Mutating a minibinder against a PPC domain protein

The binder covered a patch of strands and loops on a PPC domain-containing protein from Bacillaceae, where aromatic and other nonpolar side chains lay among charged ones. Every structure and binding outcome described here is a computational prediction, and none was measured in a laboratory.

Target sequence: MSSQVTMNNQVVYGSLDVAEDLMDGILSICKEKHIHSGMVTCIGSLDTTGFTVFKVNEKNKPDGYAEPFMIDEPVELIQATGFICQDESGELDMHLHGIVERMDGSIHAGHFLRGFNKVCITVEFTIIYSHDVTAVRKYNAALNYKTISFTSKST

Starting binder: MTREEMEKKVRELLSSEEFKKILSKYSDRFKDAFEHAEDNLKYLDDDELKAFLSFIEKLLEENK

The 64-residue binder met the target mainly through its third and fourth helices and nearby loops. Each candidate was made from the best design so far and compared with it.

The first candidate changed F to L at position 30, in helix 3, where the ring had packed on target T48, M70 and D72. The calculation favored it, and it was kept. Leucine still touched D72 and now met target F116, so the smaller side chain may have fitted better between them.

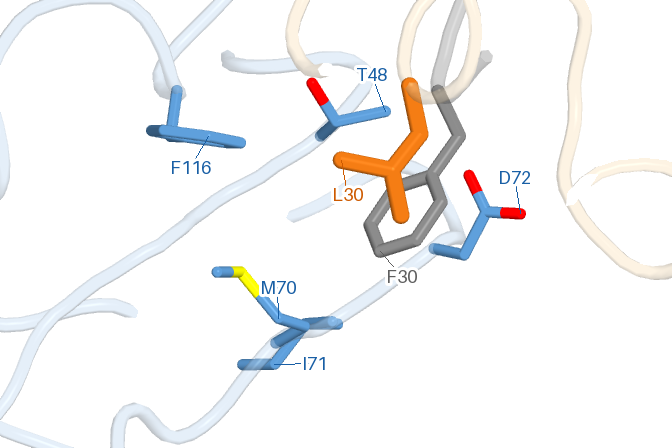
F to L at position 30 near target T48, M70, D72 and F116, with the old side chain gray, the new one orange and target residues blue. Here and below, any dashes link polar atoms that lie close in one sampled model; the text goes by what most predictions agree on, which may be fewer bonds.

Next came S to A at position 27, R to L at 29, F to I at 34 and A to G at 51. Binder S27 had hydrogen-bonded to target D72, R29 had formed a salt bridge with D47, and F34 and A51 had packed on F116 and Y65, respectively. This candidate was predicted to bind much more weakly and could not be placed reliably. Stripping polar partners from the target's aspartates may have contributed.

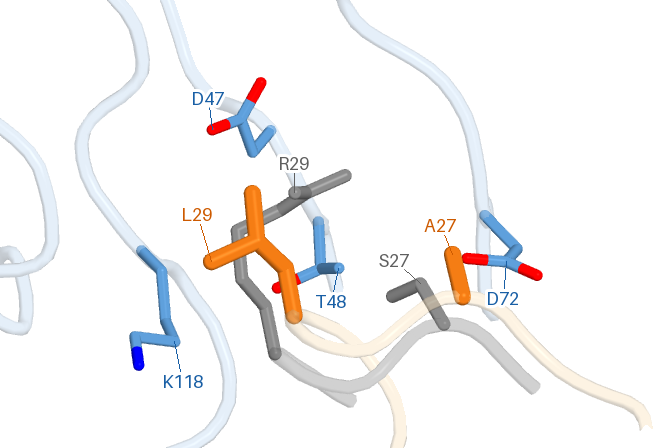
R to L at position 29 and S to A at 27, with target D47 and D72.

Another candidate combined R to V at position 29, N to R at 40, E to D at 48 and S to V at 54. Besides the R29 salt bridge, the old residues supplied hydrogen bonds from E48 to target H111 and from S54 to E67, while N40 grazed D24 and G115. It was inferior by the score, and its uncertain placement left the cause open.

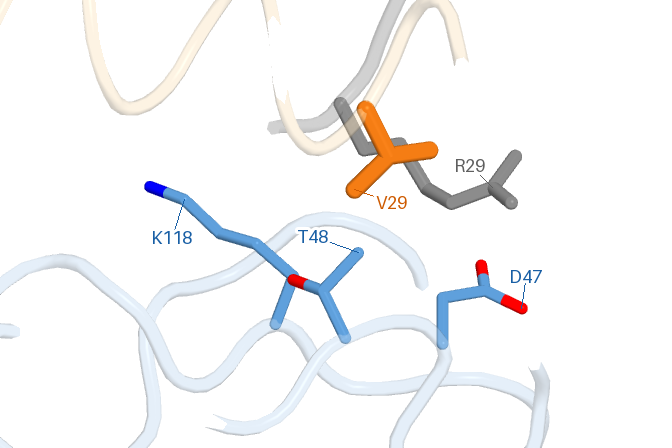
R to V at position 29, with target D47, T48 and K118.

A to F at position 37 enlarged a helix 3 residue resting on target F116. The mutation was expected to hurt. The new ring also touched F116, so the contacts offered no explanation, though space may have been tight.

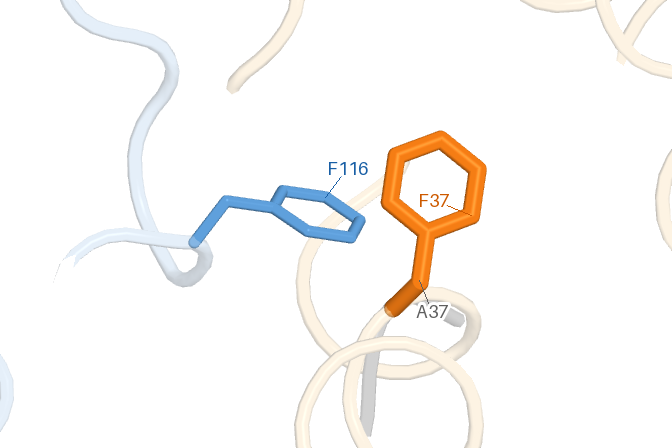
A to F at position 37, with target F116.

R to F at position 29 and D to F at 32 replaced the partner of target D47 and a residue that brushed K118. The calculation strongly disfavored the pair and found no dependable binding position. Nonpolar rings probably suited these charged neighbors poorly.

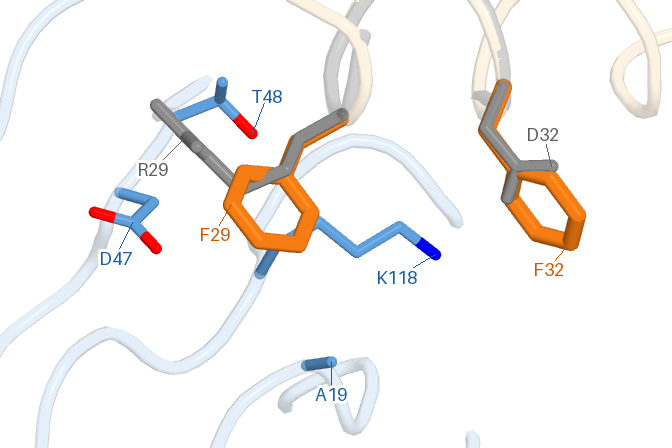
R to F at position 29 and D to F at 32, with target D47 and K118.

A to R at position 33, which packed on target F116, came with S to E at 54, the hydrogen-bond partner of E67. Weaker binding was predicted, with no clear arrangement of the complex. Arginine may have been too bulky, or glutamate may have repelled E67.

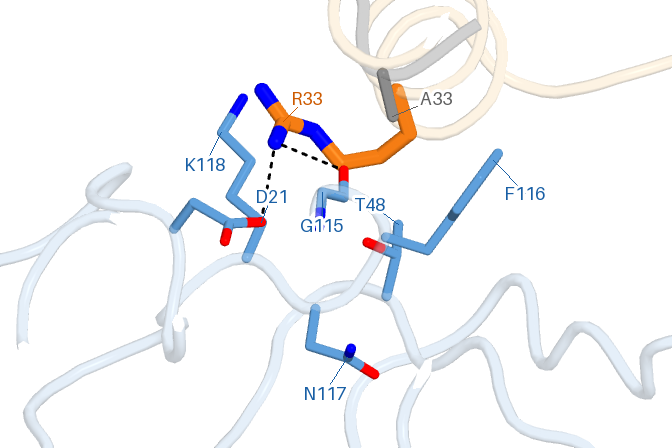
A to R at position 33, with target G115, F116 and K118.

The next candidate carried R to T at position 29, L to I at 30, Y to K at 43 and E to K at 48. The old residues had touched target D47, D72 and F116, R114, and the group of Y65, H111 and L113, respectively. It was far inferior by the score. Without a trustworthy model of the complex, no single mutation could be blamed.

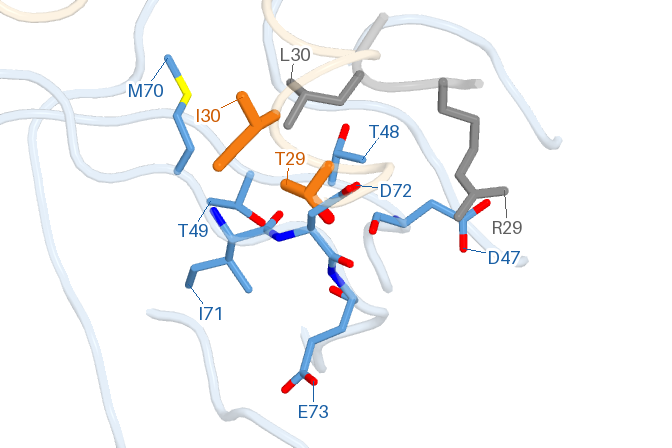
R to T at position 29 and L to I at 30, overlaid on the earlier complex with target D47, M70 and D72.

R to N at position 29, A to S at 33, D to Q at 47 and K to R at 58 were then tried together. Binder R29 and K58 had formed salt bridges with target D47 and E67, A33 had packed on F116, and binder D47 on G64 and Y65. The set was expected to help greatly and became the best design so far. N29 hydrogen-bonded to target D47 and packed on K118, which also gained a salt bridge with binder D32. S33 and Q47 kept the old packing and added hydrogen bonds to the backbone of target G115 and N144, respectively, while R58 retained the bridge to E67. The richer polar network plausibly helped, though no mutation was tested alone.

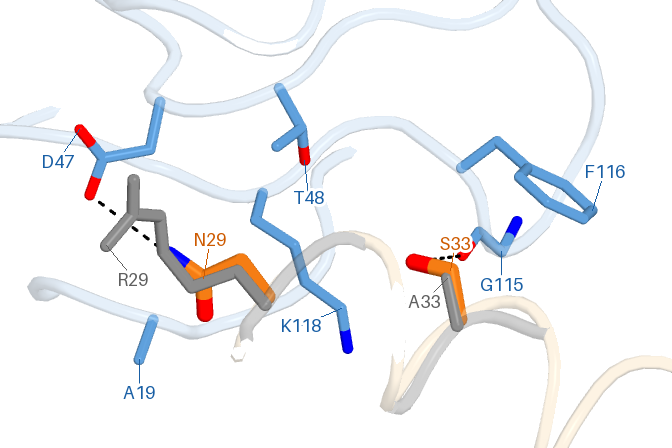
R to N at position 29 and A to S at 33, with target D47, G115, F116 and K118.

Y to L at position 26 and Y to K at 43 replaced rings that skimmed target D72 and packed on R114. The calculation disfavored them. K43 formed a salt bridge with target D24 but lay near the positive R114, and repulsion may have outweighed the gain.

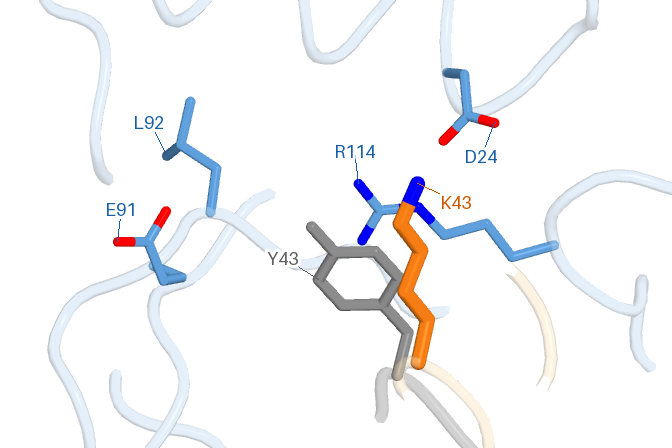
Y to K at position 43, with target D24 and R114.

Y to G at position 43 and S to A at 54 removed the ring on target R114 and the hydroxyl bonded to E67. Predicted binding was about the same, and neither was adopted. Glycine hardly reached R114 and alanine only packed on E67, suggesting that both lost groups were dispensable.

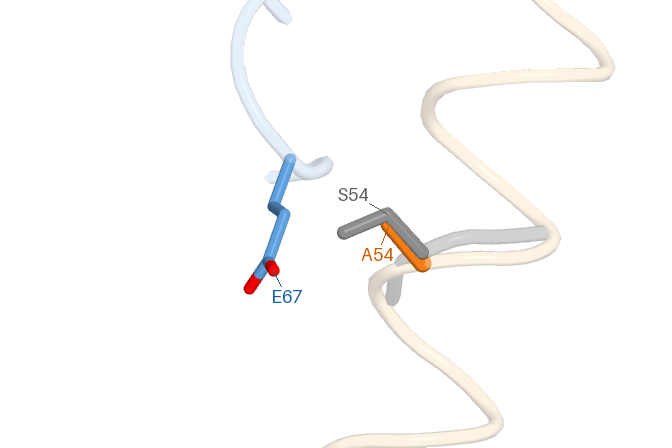
S to A at position 54, with target E67.

S to A at position 54 was also paired with F to L at 52, a helix 4 residue on target F116. The score was essentially level, so the design stayed unchanged. Leucine still packed on F116, where a nonpolar side chain apparently sufficed.

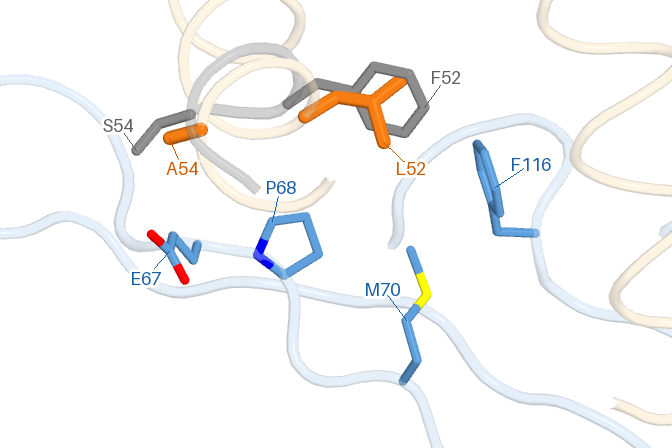
F to L at position 52 and S to A at 54, with target E67 and F116.

F to V at position 34 shortened another residue packed on target F116. Binding was predicted to be much weaker. Valine scarcely reached F116, suggesting that the large ring had supplied important packing.

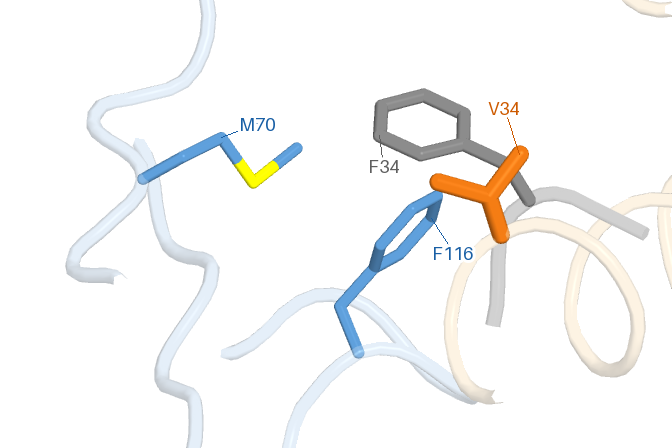
F to V at position 34, with target M70 and F116.

F to Y at position 34 and A to Y at 51 altered the residues on target F116 and Y65. This pair was expected to hurt. Both contacts survived and Y51 also reached G64, but hydrogen bonds to target H111, E67 and the N144 backbone disappeared. The bulk at 51 may have displaced helix 4.

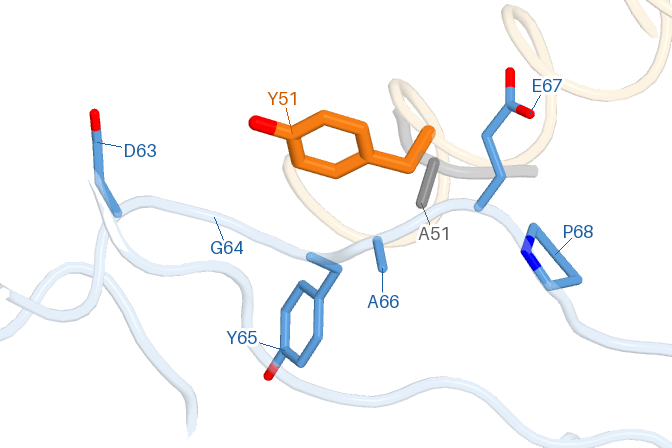
A to Y at position 51, with target G64, Y65 and E67.

S to W at position 33 and E to Y at 48 followed. Serine had touched target G115 and F116, and glutamate Y65 and H111. The candidate was strongly disfavored by the calculation. Both rings found additional contacts, including a hydrogen bond from Y48 to target R137, but binder L30, F34 and A37 all lost F116. The added bulk probably pried helix 3 away from it.

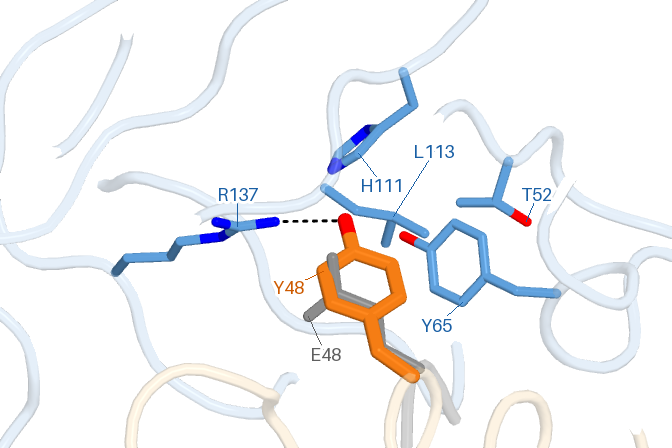
E to Y at position 48, with target Y65, H111, L113 and R137.

A to S at position 51 added a hydroxyl beside target Y65. It made little predicted difference and was not kept. Serine packed as alanine had, with no new hydrogen bond.

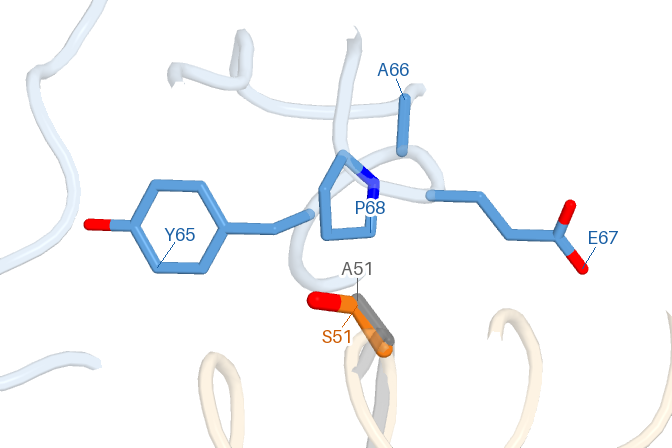
A to S at position 51, with target Y65.

F to I at position 55 replaced the helix 4 ring lying on target E67, P68 and M70. The result was far inferior by the score. Isoleucine touched the same residues, while binder S54 lost contact with E67. Since the S54 hydroxyl had seemed dispensable, a likelier reason was that a flat ring covered this surface better.

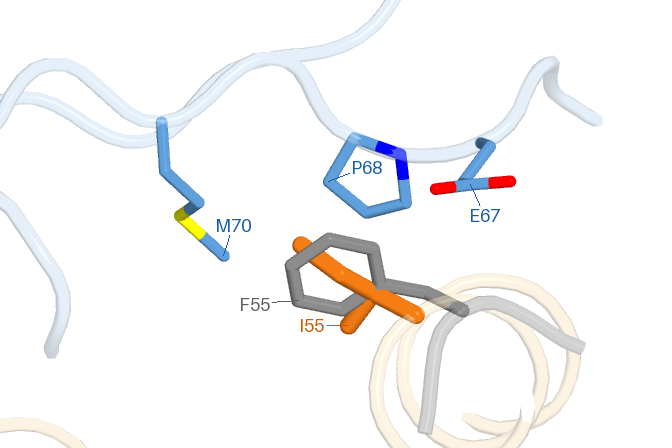
F to I at position 55, with target E67, P68 and M70.

L to R at position 30 and F to M at 52 changed residues that both packed on target F116, with L30 also on D72. The pair was predicted to bind more weakly. R30 hydrogen-bonded to the backbone of target T49 and I71, and M52 added P68 and M70, but binder positions 30 and 37 lost F116. The new bonds may not have repaid the cost of partly burying a charge.

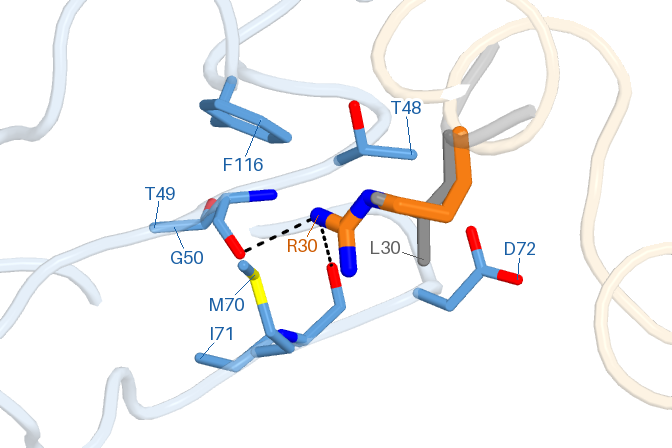
L to R at position 30, with target T49, I71, D72 and F116.

L to W at position 44, a loop residue in slight contact with target L113, was combined with F to Y at 55, on E67, P68 and M70. This candidate was superior by the score and was carried forward. W44 packed on L113 and F116 and hydrogen-bonded to the R114 backbone, while Y55 kept the old contacts. Tryptophan may have filled spare room, although the two effects were not separated.

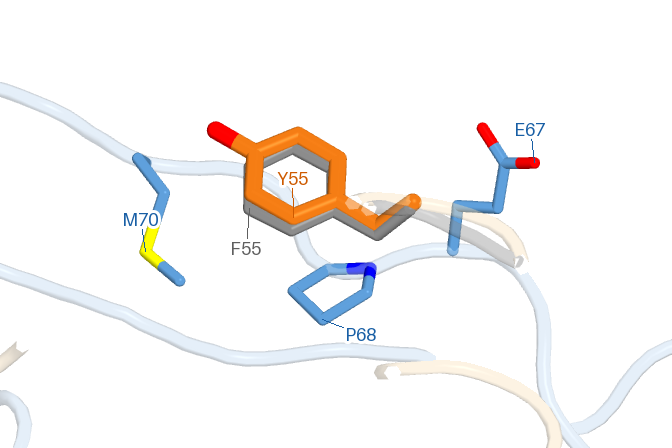
F to Y at position 55, with target E67, P68 and M70.

A further candidate took N to Q at position 29, D to T at 32, D to T at 45 and E to R at 48. The old residues had engaged target D47, K118, K146 and H111, respectively, among others. These mutations were expected to hurt badly. The binder settled in a different position, with Q29 on target Y65, R48 at P68 and F69, and neither threonine in lasting contact. Removing so much negative charge may have undone the original fit.

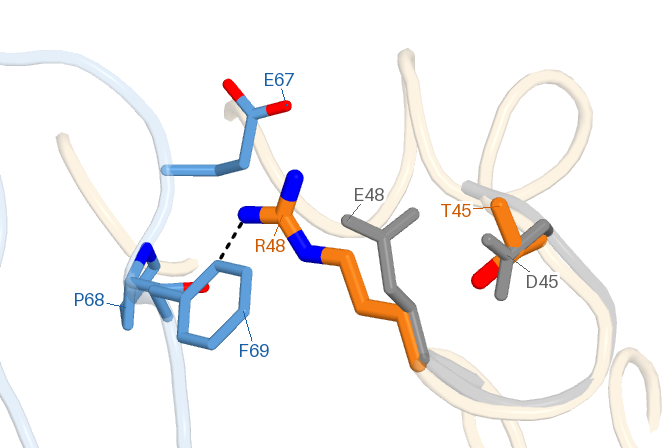
E to R at position 48 and D to T at 45 near target E67, P68 and F69, with the old binder overlaid on the new placement.

The best design overall carried L30, N29, S33, Q47, R58, W44 and Y55. It was predicted to bind much more tightly than the start, with a confidently modelled interface.

Final binder: MTREEMEKKVRELLSSEEFKKILSKYSDNLKDSFEHAEDNLKYWDDQELKAFLSYIERLLEENK

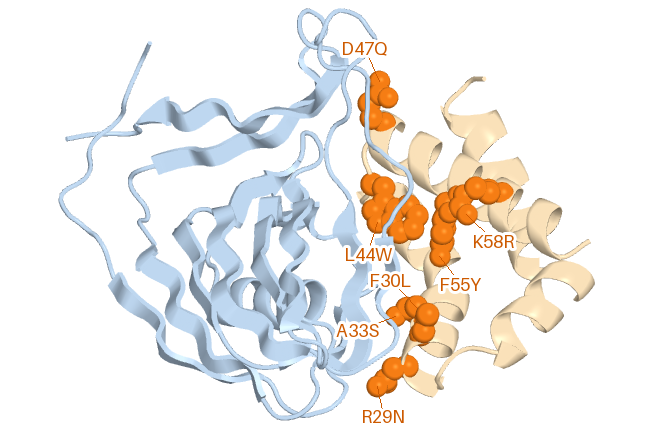
The final complex, with the target pale blue, the binder pale orange and mutated side chains as orange spheres.

On this target, the predictions favored close nonpolar packing around F116: phenylalanine at binder position 34, leucine at 30, phenylalanine or leucine at 52, and small residues at 33 and 37. They also favored an aromatic ring at 55 over target P68 and M70, with tyrosine there accompanied by tryptophan at 44, and accepted alanine or serine at 51 against Y65.

Around that core, the favored design had polar binder residues matched to the target: S27 to D72, N29 to D47, D32 to K118, E48 to H111 and R58 to E67. Their individual worth remained uncertain, while the Y43 ring and S54 hydroxyl appeared optional. The calculations argued against shrinking 34 or 55 to a branched aliphatic residue and against enlarging 37. Less directly, since these came in combinations, they disfavored bulk at 33 or 51, nonpolar residues at 29, positive charge at 30 or 43, and replacing E48.